# Reading a nanobody interface on a collagen VIII-like target

The starting design is a 118-residue nanobody, modelled with its three CDR loops and part of its framework against strands and loops of the target. That target is a collagen alpha-1(VIII) chain-like protein from Lates calcarifer, possibly just one domain of it.

Target sequence: MAELEARVKACEQKIAELTEKEKTIVAFSAVADHGGVHEASNKPMPLVFNKLITNIGGGYNKSTGVFVAHVAGVYCFILSYHAGGNKYANVSLYKNEDLIVTTSNKEPSKDPTNNGGNAVVLELKEKDHVYVRMGENSHVWAGGYHTTFSGFLVSQMRELTPEK

Starting nanobody: QVQLVQSGGGLVQAGGSLRLSCAASVRTFSIFSMGWYRQAPGKQRELVADIFGDGDTYYADSGKGRFTISRDNAKNTVYLQMNRLKPEDTAVYYCHALAIDGDLSSAWGQGTQVTVSS

Co-folded model of the target and the binder:
């Protein structure tokens, strides 16, 4: 009797904890809108997606272009860009100071425009920063909803690390 | 290295008001996005409000309509005005500064306790 009641209480506490975690939604999508052609000069520069579509959880900062992970877990990030004007494009995703994935388009010889992008699944800790840079002498089209950055929480991992 | 020094906070009765301050030791404060976060015992740190370099703001639902974030670029300071405080607002409040100008710059303040009594 008492042992069974104690186990039921423990299970009820675990159910409440799991239910709260299932309610956690973190998701953003943003567009880079800088009036059209957007170029990095002789130095890499941040690519800021200054027009929010979605920012559930408030993790994406449209002024700096940085996503801050307030919740530890597994995240998916998706980068898509339009490159035009017969120019080189290099766009890279960083976690903190680390380059994680990159994409490049060489100056096209036949087609003056093309699309590029990359995606990655990352395990993030609280306070990790994820952001995008243009490499030096890179060019993207930052207008008309063509160049986007998105991310979302797939699963919270912290509660699954204890030995239980 | 960005250094953030918080002030304000303390004990207040429900329905009362507090103003939190956070001063930044940086050369170019205007490029920083500033934010206020809070962490109650046993809970994860959550966003309260952001104010961007251009002055635009974002508010989380928990304090929307009651909290106002503002900045004074001449004083390198960000503020959180908290009105109609509830016991649920009891937490440690943290200031956050974020910029990318070449390298990433991200820093947190030391934290300020806010306690709202019934």
């Amino acid at each position: 009797m008492a042992e069974l009641e104690a186990r039921v209480k423990a299970c009820e506490q675990k159910i409440a904890e799991l239910t709260e975690k299932e309610k956690t939604i973190v998701a953003f999508s943003a567009v880079a809108d800088h009036g059209g052609v957007h170029e990095a000069s002789n130095k890499p520069m941040p690519l800021v997606f200054n027009k929010l579509i979605t920012n559930i959880g408030g993790g994406y900062n449209k002024s700096t272009g940085v996503f801050v992970a307030h919740v530890a877990g597994v995240y998916c990030f998706i980068l898509s860009y339009h490159a035009g004007g017969n120019k080189y494009a290099n766009v890279s995703l960083y976690k903190n100071e680390d380059l994680i994935v990159t994409t490049s388009n060489k100056e096209p010889s036949k087609d003056p425009t093309n699309n590029g992008g990359n995606a990655v699944v990352l395990e993030l800790k609280e306070k990790d920063h994820v952001y995008v840079r243009m490499g030096e002498n890179s060019h993207v089209w930052a207008g008309g909803y063509h160049t986007t950055f998105s991310g979302f929480l797939v699963s919270q991992m912290r509660e699954l690390t204890p030995e239980k | 290295q960005v250094q953030l020094v918080q002030s304000g906070g303390g004990l207040v009765q429900a329905g009362g008001s507090l103003r939190l301050s956070c001063a930044a030791s940086v050369r170019t404060f205007s490029i920083f996005s500033m934010g206020w976060y809070r962490q109650a015992p046993g809970k994860q740190r959550e966003l309260v409000a952001d104010i961007f370099g251009d002055g635009d703001t974002y508010y989380a639902d928990s304090g929307k309509g009651r909290f106002t974030i503002s900045r004074d670029n001449a004083k390198n300071t960000v503020y959180l005005q908290m009105n109609r405080l509830k016991p649920e607002d009891t937490a440690v409040y943290y200031c956050h500064a974020l910029a990318i100008d070449g390298d990433l710059s991200s820093a947190w303040g030391q934290g300020t306790q806010v306690t709202v009594s019934s």

Residues are numbered sequentially along each chain, without an antibody numbering scheme. All structures and binding effects here are computed by a model that predicts and rates interfaces, and none is measured.

The nanobody's CDR1 and CDR2 meet the target loop from N61 to S63. CDR3 spreads over the target's P46, T64, V66, H129, Y131 and R133, while the framework rests against target G58, H70 and K127. Each mutant is compared with the reference, meaning the best design so far.

## 1. What does S33D do in CDR1?

S33D scores below the starting design. The nanobody's serine hydrogen-bonds to target N61, and with aspartate the model cannot place the binder reliably. Aspartate brings a negative charge and cannot donate a hydrogen bond, so it may be a poor substitute for a small, neutral hydroxyl.

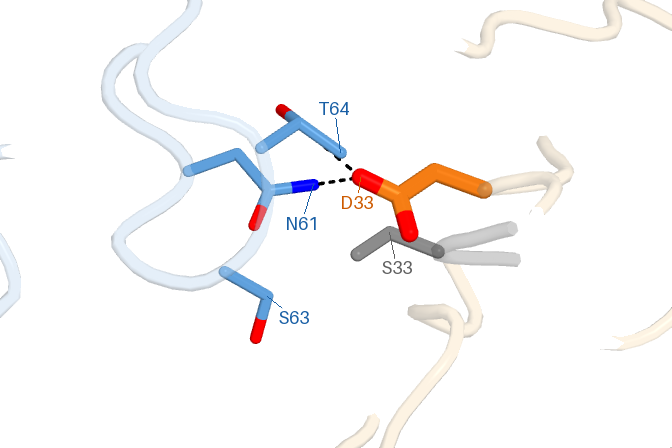
S33D beside target N61, S63 and T64, with the old side chain in gray, the new one in orange and the target in blue. In every panel, a dashed line is a polar contact in that particular model; the discussion ignores those that don't recur across predictions.

## 2. How does CDR3 respond to I100A?

This substitution is expected to hurt. The binder's isoleucine lies against target P46, V66 and Y131, a largely nonpolar patch. The alanine mutant has no dependable binding geometry, plausibly because a lone methyl group leaves that patch uncovered.

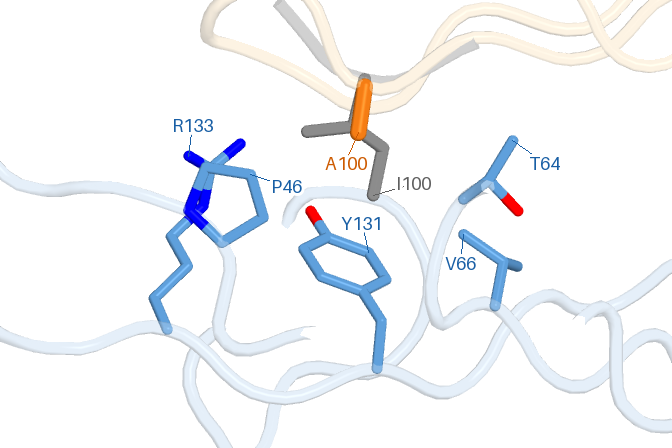
I100A, laid onto the reference pose, with target P46, T64, V66, Y131 and R133.

## 3. What happens with F52H in CDR2?

F52H is predicted to be deleterious. The binder's phenylalanine rests along target N61, K62 and S63, and the complex becomes uncertain with histidine. Although those target residues are polar, their backbone and side-chain carbons offer a packing surface that may suit a broad, nonpolar ring better than a smaller, polar one.

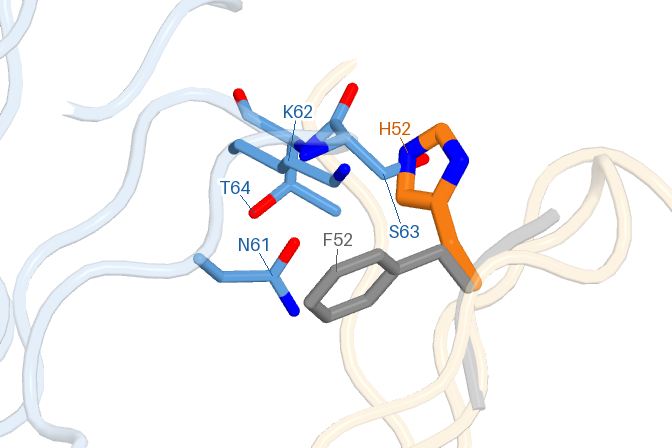
F52H, superimposed on the reference pose, with target N61, K62, S63 and T64.

## 4. Does it matter if G53S adds a side chain?

It does: G53S scores above the starting design and becomes the reference. Glycine and serine both only graze target S63, so the contacts don't explain the gain. Serine restricts the backbone more than glycine, which might steady CDR2.

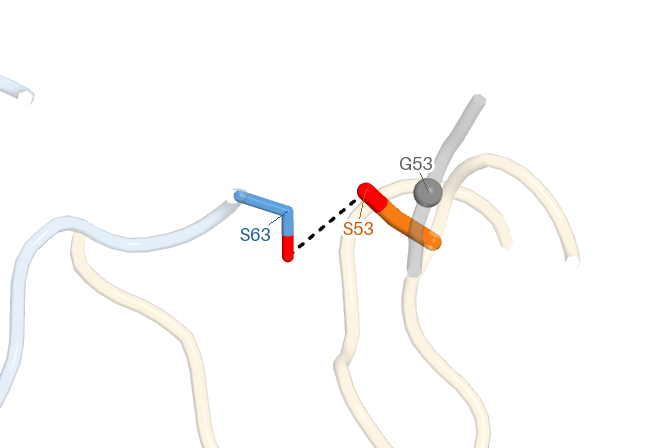
G53S next to target S63.

## 5. What comes of putting in a ring with L98F?

L98F is expected to hurt badly. In the reference, this CDR3 leucine nestles against target T64 and V66. No convincing complex emerges with phenylalanine, which is just as nonpolar but larger and more rigid, suggesting that space here is limited.

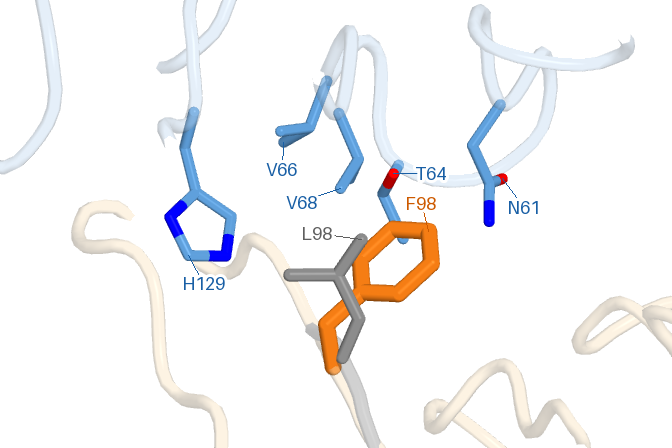
L98F, overlaid on the reference pose, with target N61, T64, V66, V68 and H129.

## 6. How does G102I fare in CDR3?

The mutant scores far below the reference. The binder's glycine hydrogen-bonds to target R133 through its backbone, and with isoleucine the binder's placement is unreliable. Glycine can adopt backbone angles that a branched residue resists, so the loop may need it to present that bond.

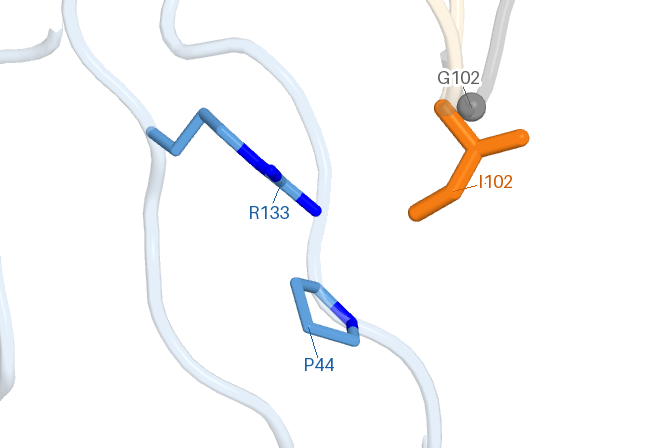
G102I near target P44 and R133.

## 7. What about trading one hydroxyl for another with S106Y?

S106Y is predicted to be strongly deleterious. This CDR3 serine both hydrogen-bonds to target H129 and sits snugly against it, whereas the tyrosine mutant finds no trustworthy fit. Tyrosine holds its hydroxyl at the far end of a bulky ring, probably too far out to make the same bond.

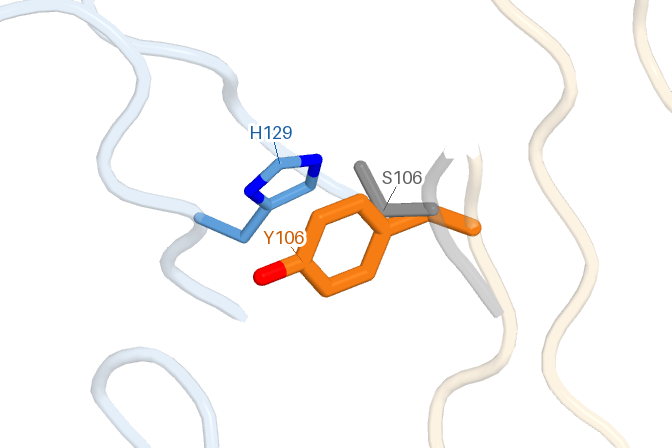
S106Y beside target H129.

## 8. What is the effect of A99L?

A99L scores well below the reference. The binder's alanine makes only glancing contact with target T64, yet leucine leaves the model unsure how the proteins meet. A light contact need not mean spare room: the larger side chain may crowd the target or disturb CDR3 itself.

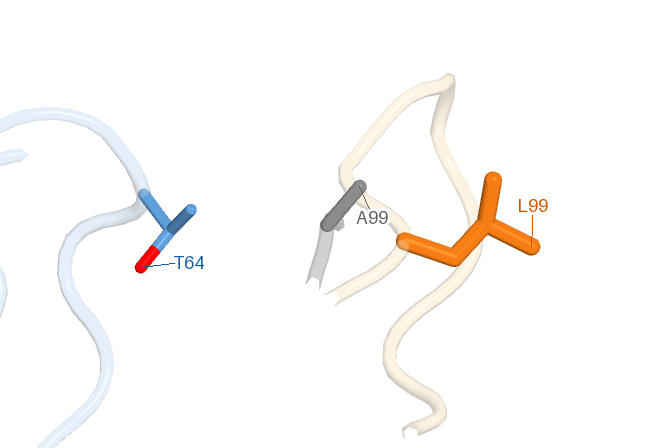
A99L, placed on the reference pose, with target T64.

## 9. Can the model tell the isomers apart in I100L?

Yes, I100L is predicted to be beneficial, and it joins G53S in the reference. Leucine covers the same target residues as isoleucine, P46, V66 and Y131, while the framework's R45 gains contact with target E126. Taken with the alanine result, this suggests that the patch needs nonpolar bulk and that leucine's branching fits it better.

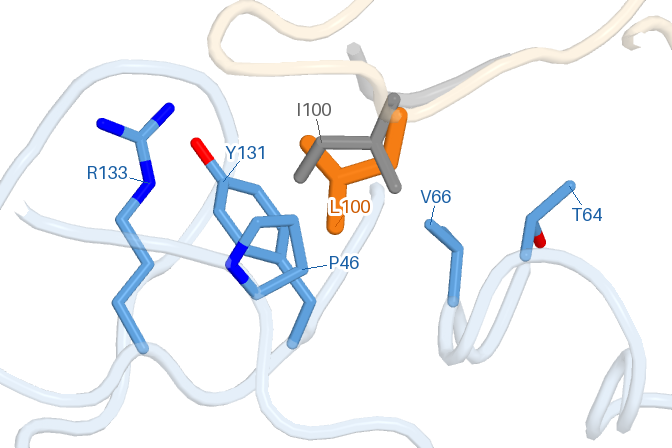
I100L with target P46, T64, V66, Y131 and R133.

## 10. Where does shortening a side chain with L98V lead?

L98V scores below the reference. The binder's leucine now touches target N61, T64 and V66; valine keeps only V66 and picks up H129. Binder D103 gains a salt bridge to target R133, but binder L47 and S106 lose their packing against target G58 and H129, respectively. With phenylalanine also scoring lower, leucine seems to be the size this pocket prefers.

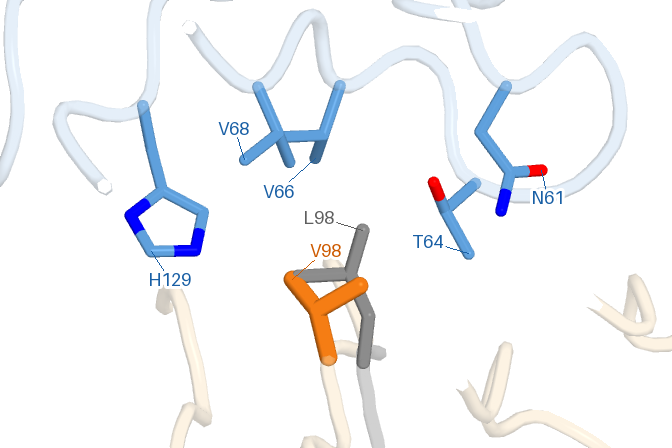
L98V among target N61, T64, V66, V68 and H129.

## 11. What does a positive charge from F52R do?

F52R is expected to hurt a great deal. The binder gives up its phenyl ring along target N61, K62 and S63, and no credible arrangement takes its place. As with histidine, losing the nonpolar ring is a likely cause, and arginine may also be repelled by target K62.

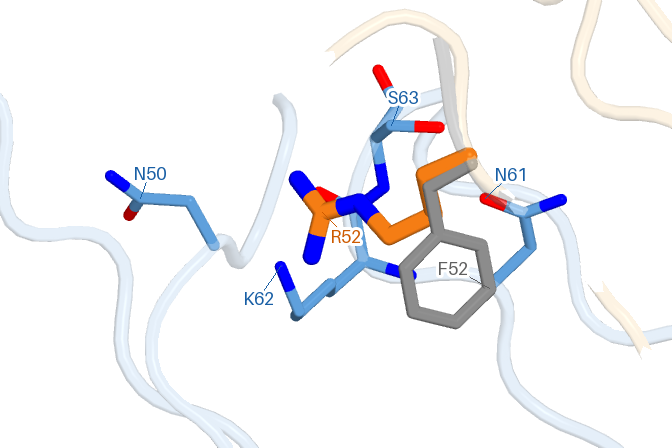
F52R, laid onto the reference pose, with target N50, N61, K62 and S63.

## 12. How does removing a methyl group with A99G play out?

A99G is predicted to be deleterious. Glycine brushes target T64 much as alanine does, and the contact changes lie elsewhere: binder Q44 gains target V71, while binder R45 loses its packing on target E126 and K127. Alanine may be a compromise that keeps CDR3 firmer than glycine does without leucine's bulk.

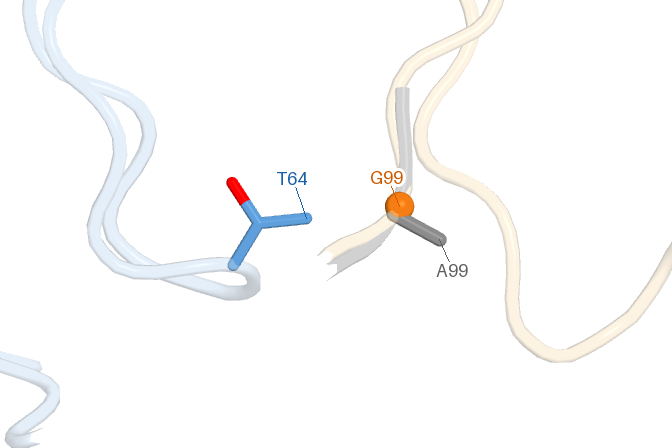
A99G next to target T64.

## 13. What follows from Y58M in CDR2?

Y58M is expected to help, and it is carried forward with G53S + I100L. The binder's tyrosine lies against target G58, whereas methionine only skims target L52 and N55. A salt bridge from binder D54 to target K62 also disappears, so the contacts don't account for the gain. A flexible side chain may simply be easier to accommodate here.

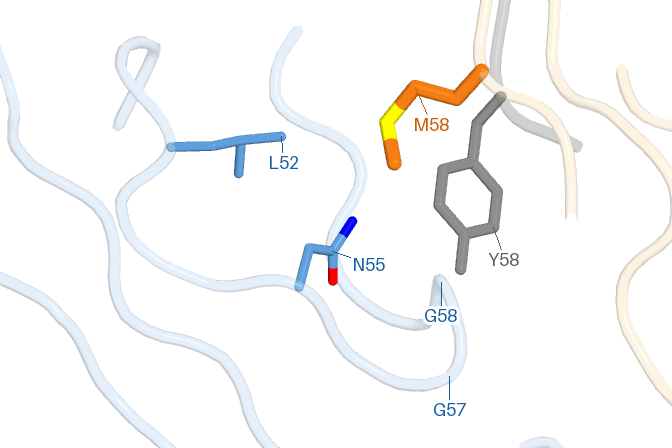
Y58M with target L52, N55, G57 and G58.

## 14. How does a longer polar residue do in S53Q?

S53Q scores far below the reference. Glutamine forms a hydrogen bond to target S63, which the binder's serine only grazes, but binder R45 loses a salt bridge to target E126. Fitting the longer side chain may shift the whole nanobody, at a cost that one new bond does not repay.

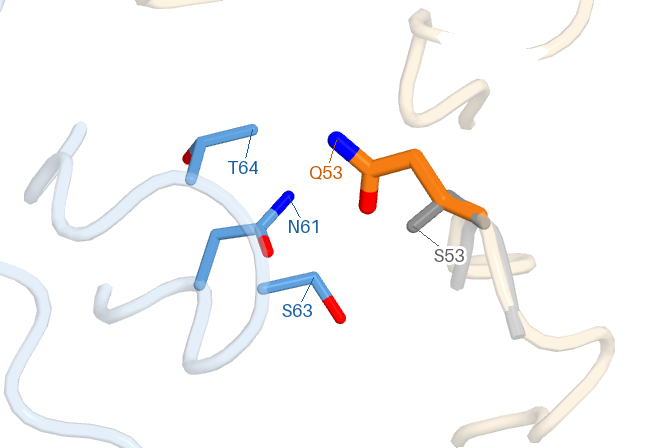
S53Q beside target N61, S63 and T64.

## 15. What happens when D56L removes a charge?

D56L is predicted to be highly deleterious. This CDR2 aspartate forms a salt bridge with target K62, and with leucine the model settles on no reliable complex. Leucine has a similar shape but cannot pair with the lysine, so the charge is probably what matters.

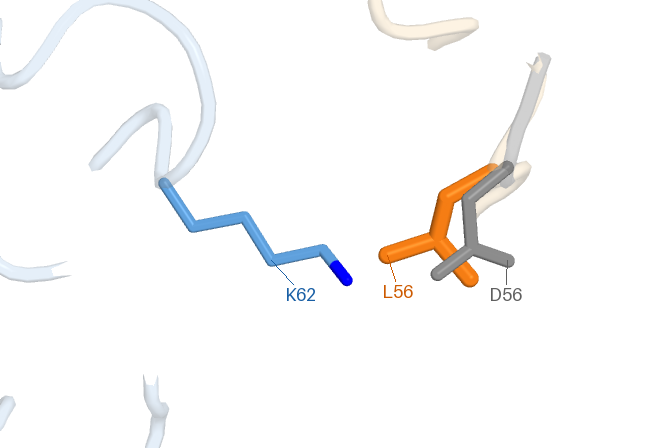
D56L, overlaid on the reference pose, with target K62.

## 16. What does an aliphatic side chain do in F52L?

F52L is expected to hurt substantially. The binder's leucine keeps phenylalanine's contacts with target K62 and S63 but loses N61. Binder S53 gains a hydrogen bond to target S63, while binder R45 loses its salt bridge to target E126. Alongside histidine and arginine, this suggests that the site needs a broad, flat face as well as nonpolar character.

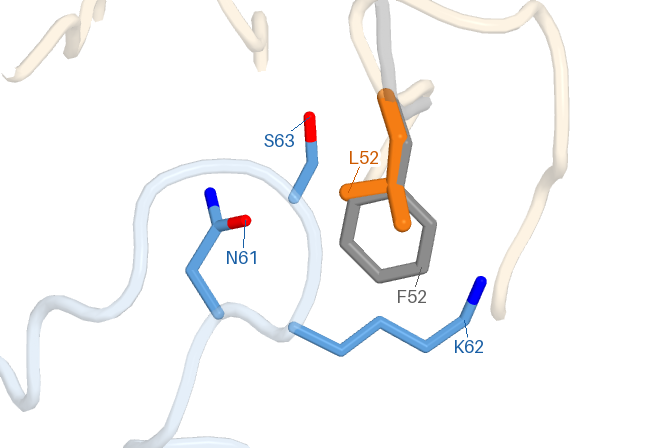
F52L against target N61, K62 and S63.

## The resulting design

The best design overall carries G53S + Y58M + I100L. It scores far above the start, and its interface is predicted with confidence.

Final nanobody: QVQLVQSGGGLVQAGGSLRLSCAASVRTFSIFSMGWYRQAPGKQRELVADIFSDGDTMYADSGKGRFTISRDNAKNTVYLQMNRLKPEDTAVYYCHALALDGDLSSAWGQGTQVTVSS

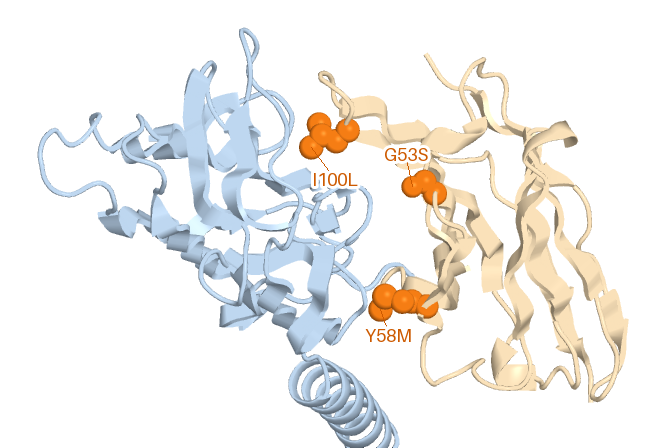
The final complex, with the target in pale blue, the binder in pale orange and the side chains that differ from the start as orange spheres.

## What this target wants from a binder

Against the target loop from N61 to S63, the predictions favor a small hydroxyl at binder position 33, phenylalanine at 52 and a negative charge at 56 to pair with target K62. Nearby, they prefer serine at 53 and methionine at 58, though neither makes much contact.

In CDR3, they favor leucine at 98 over target N61, T64 and V66, and leucine at 100 on target P46, V66 and Y131. The neighboring positions score best when small: alanine at 99, glycine at 102 for its backbone bond to target R133, and serine at 106 for target H129.

Binder Y37, R45, L47, L104 and W108 complete the modelled interface, but none was substituted. The contact between binder R45 and target E126 is worth watching, since it appears with one beneficial substitution and is lost with several deleterious ones.

The predictions argue against adding bulk at binder positions 98, 99, 102 and 106, shrinking 98, 99 or 100, or lengthening 53 to glutamine. They also disfavor a negative charge at 33, losing the charge at 56 and giving up the phenyl ring at 52. A new hydrogen bond or salt bridge is not enough to favor a mutant when established contacts are lost elsewhere.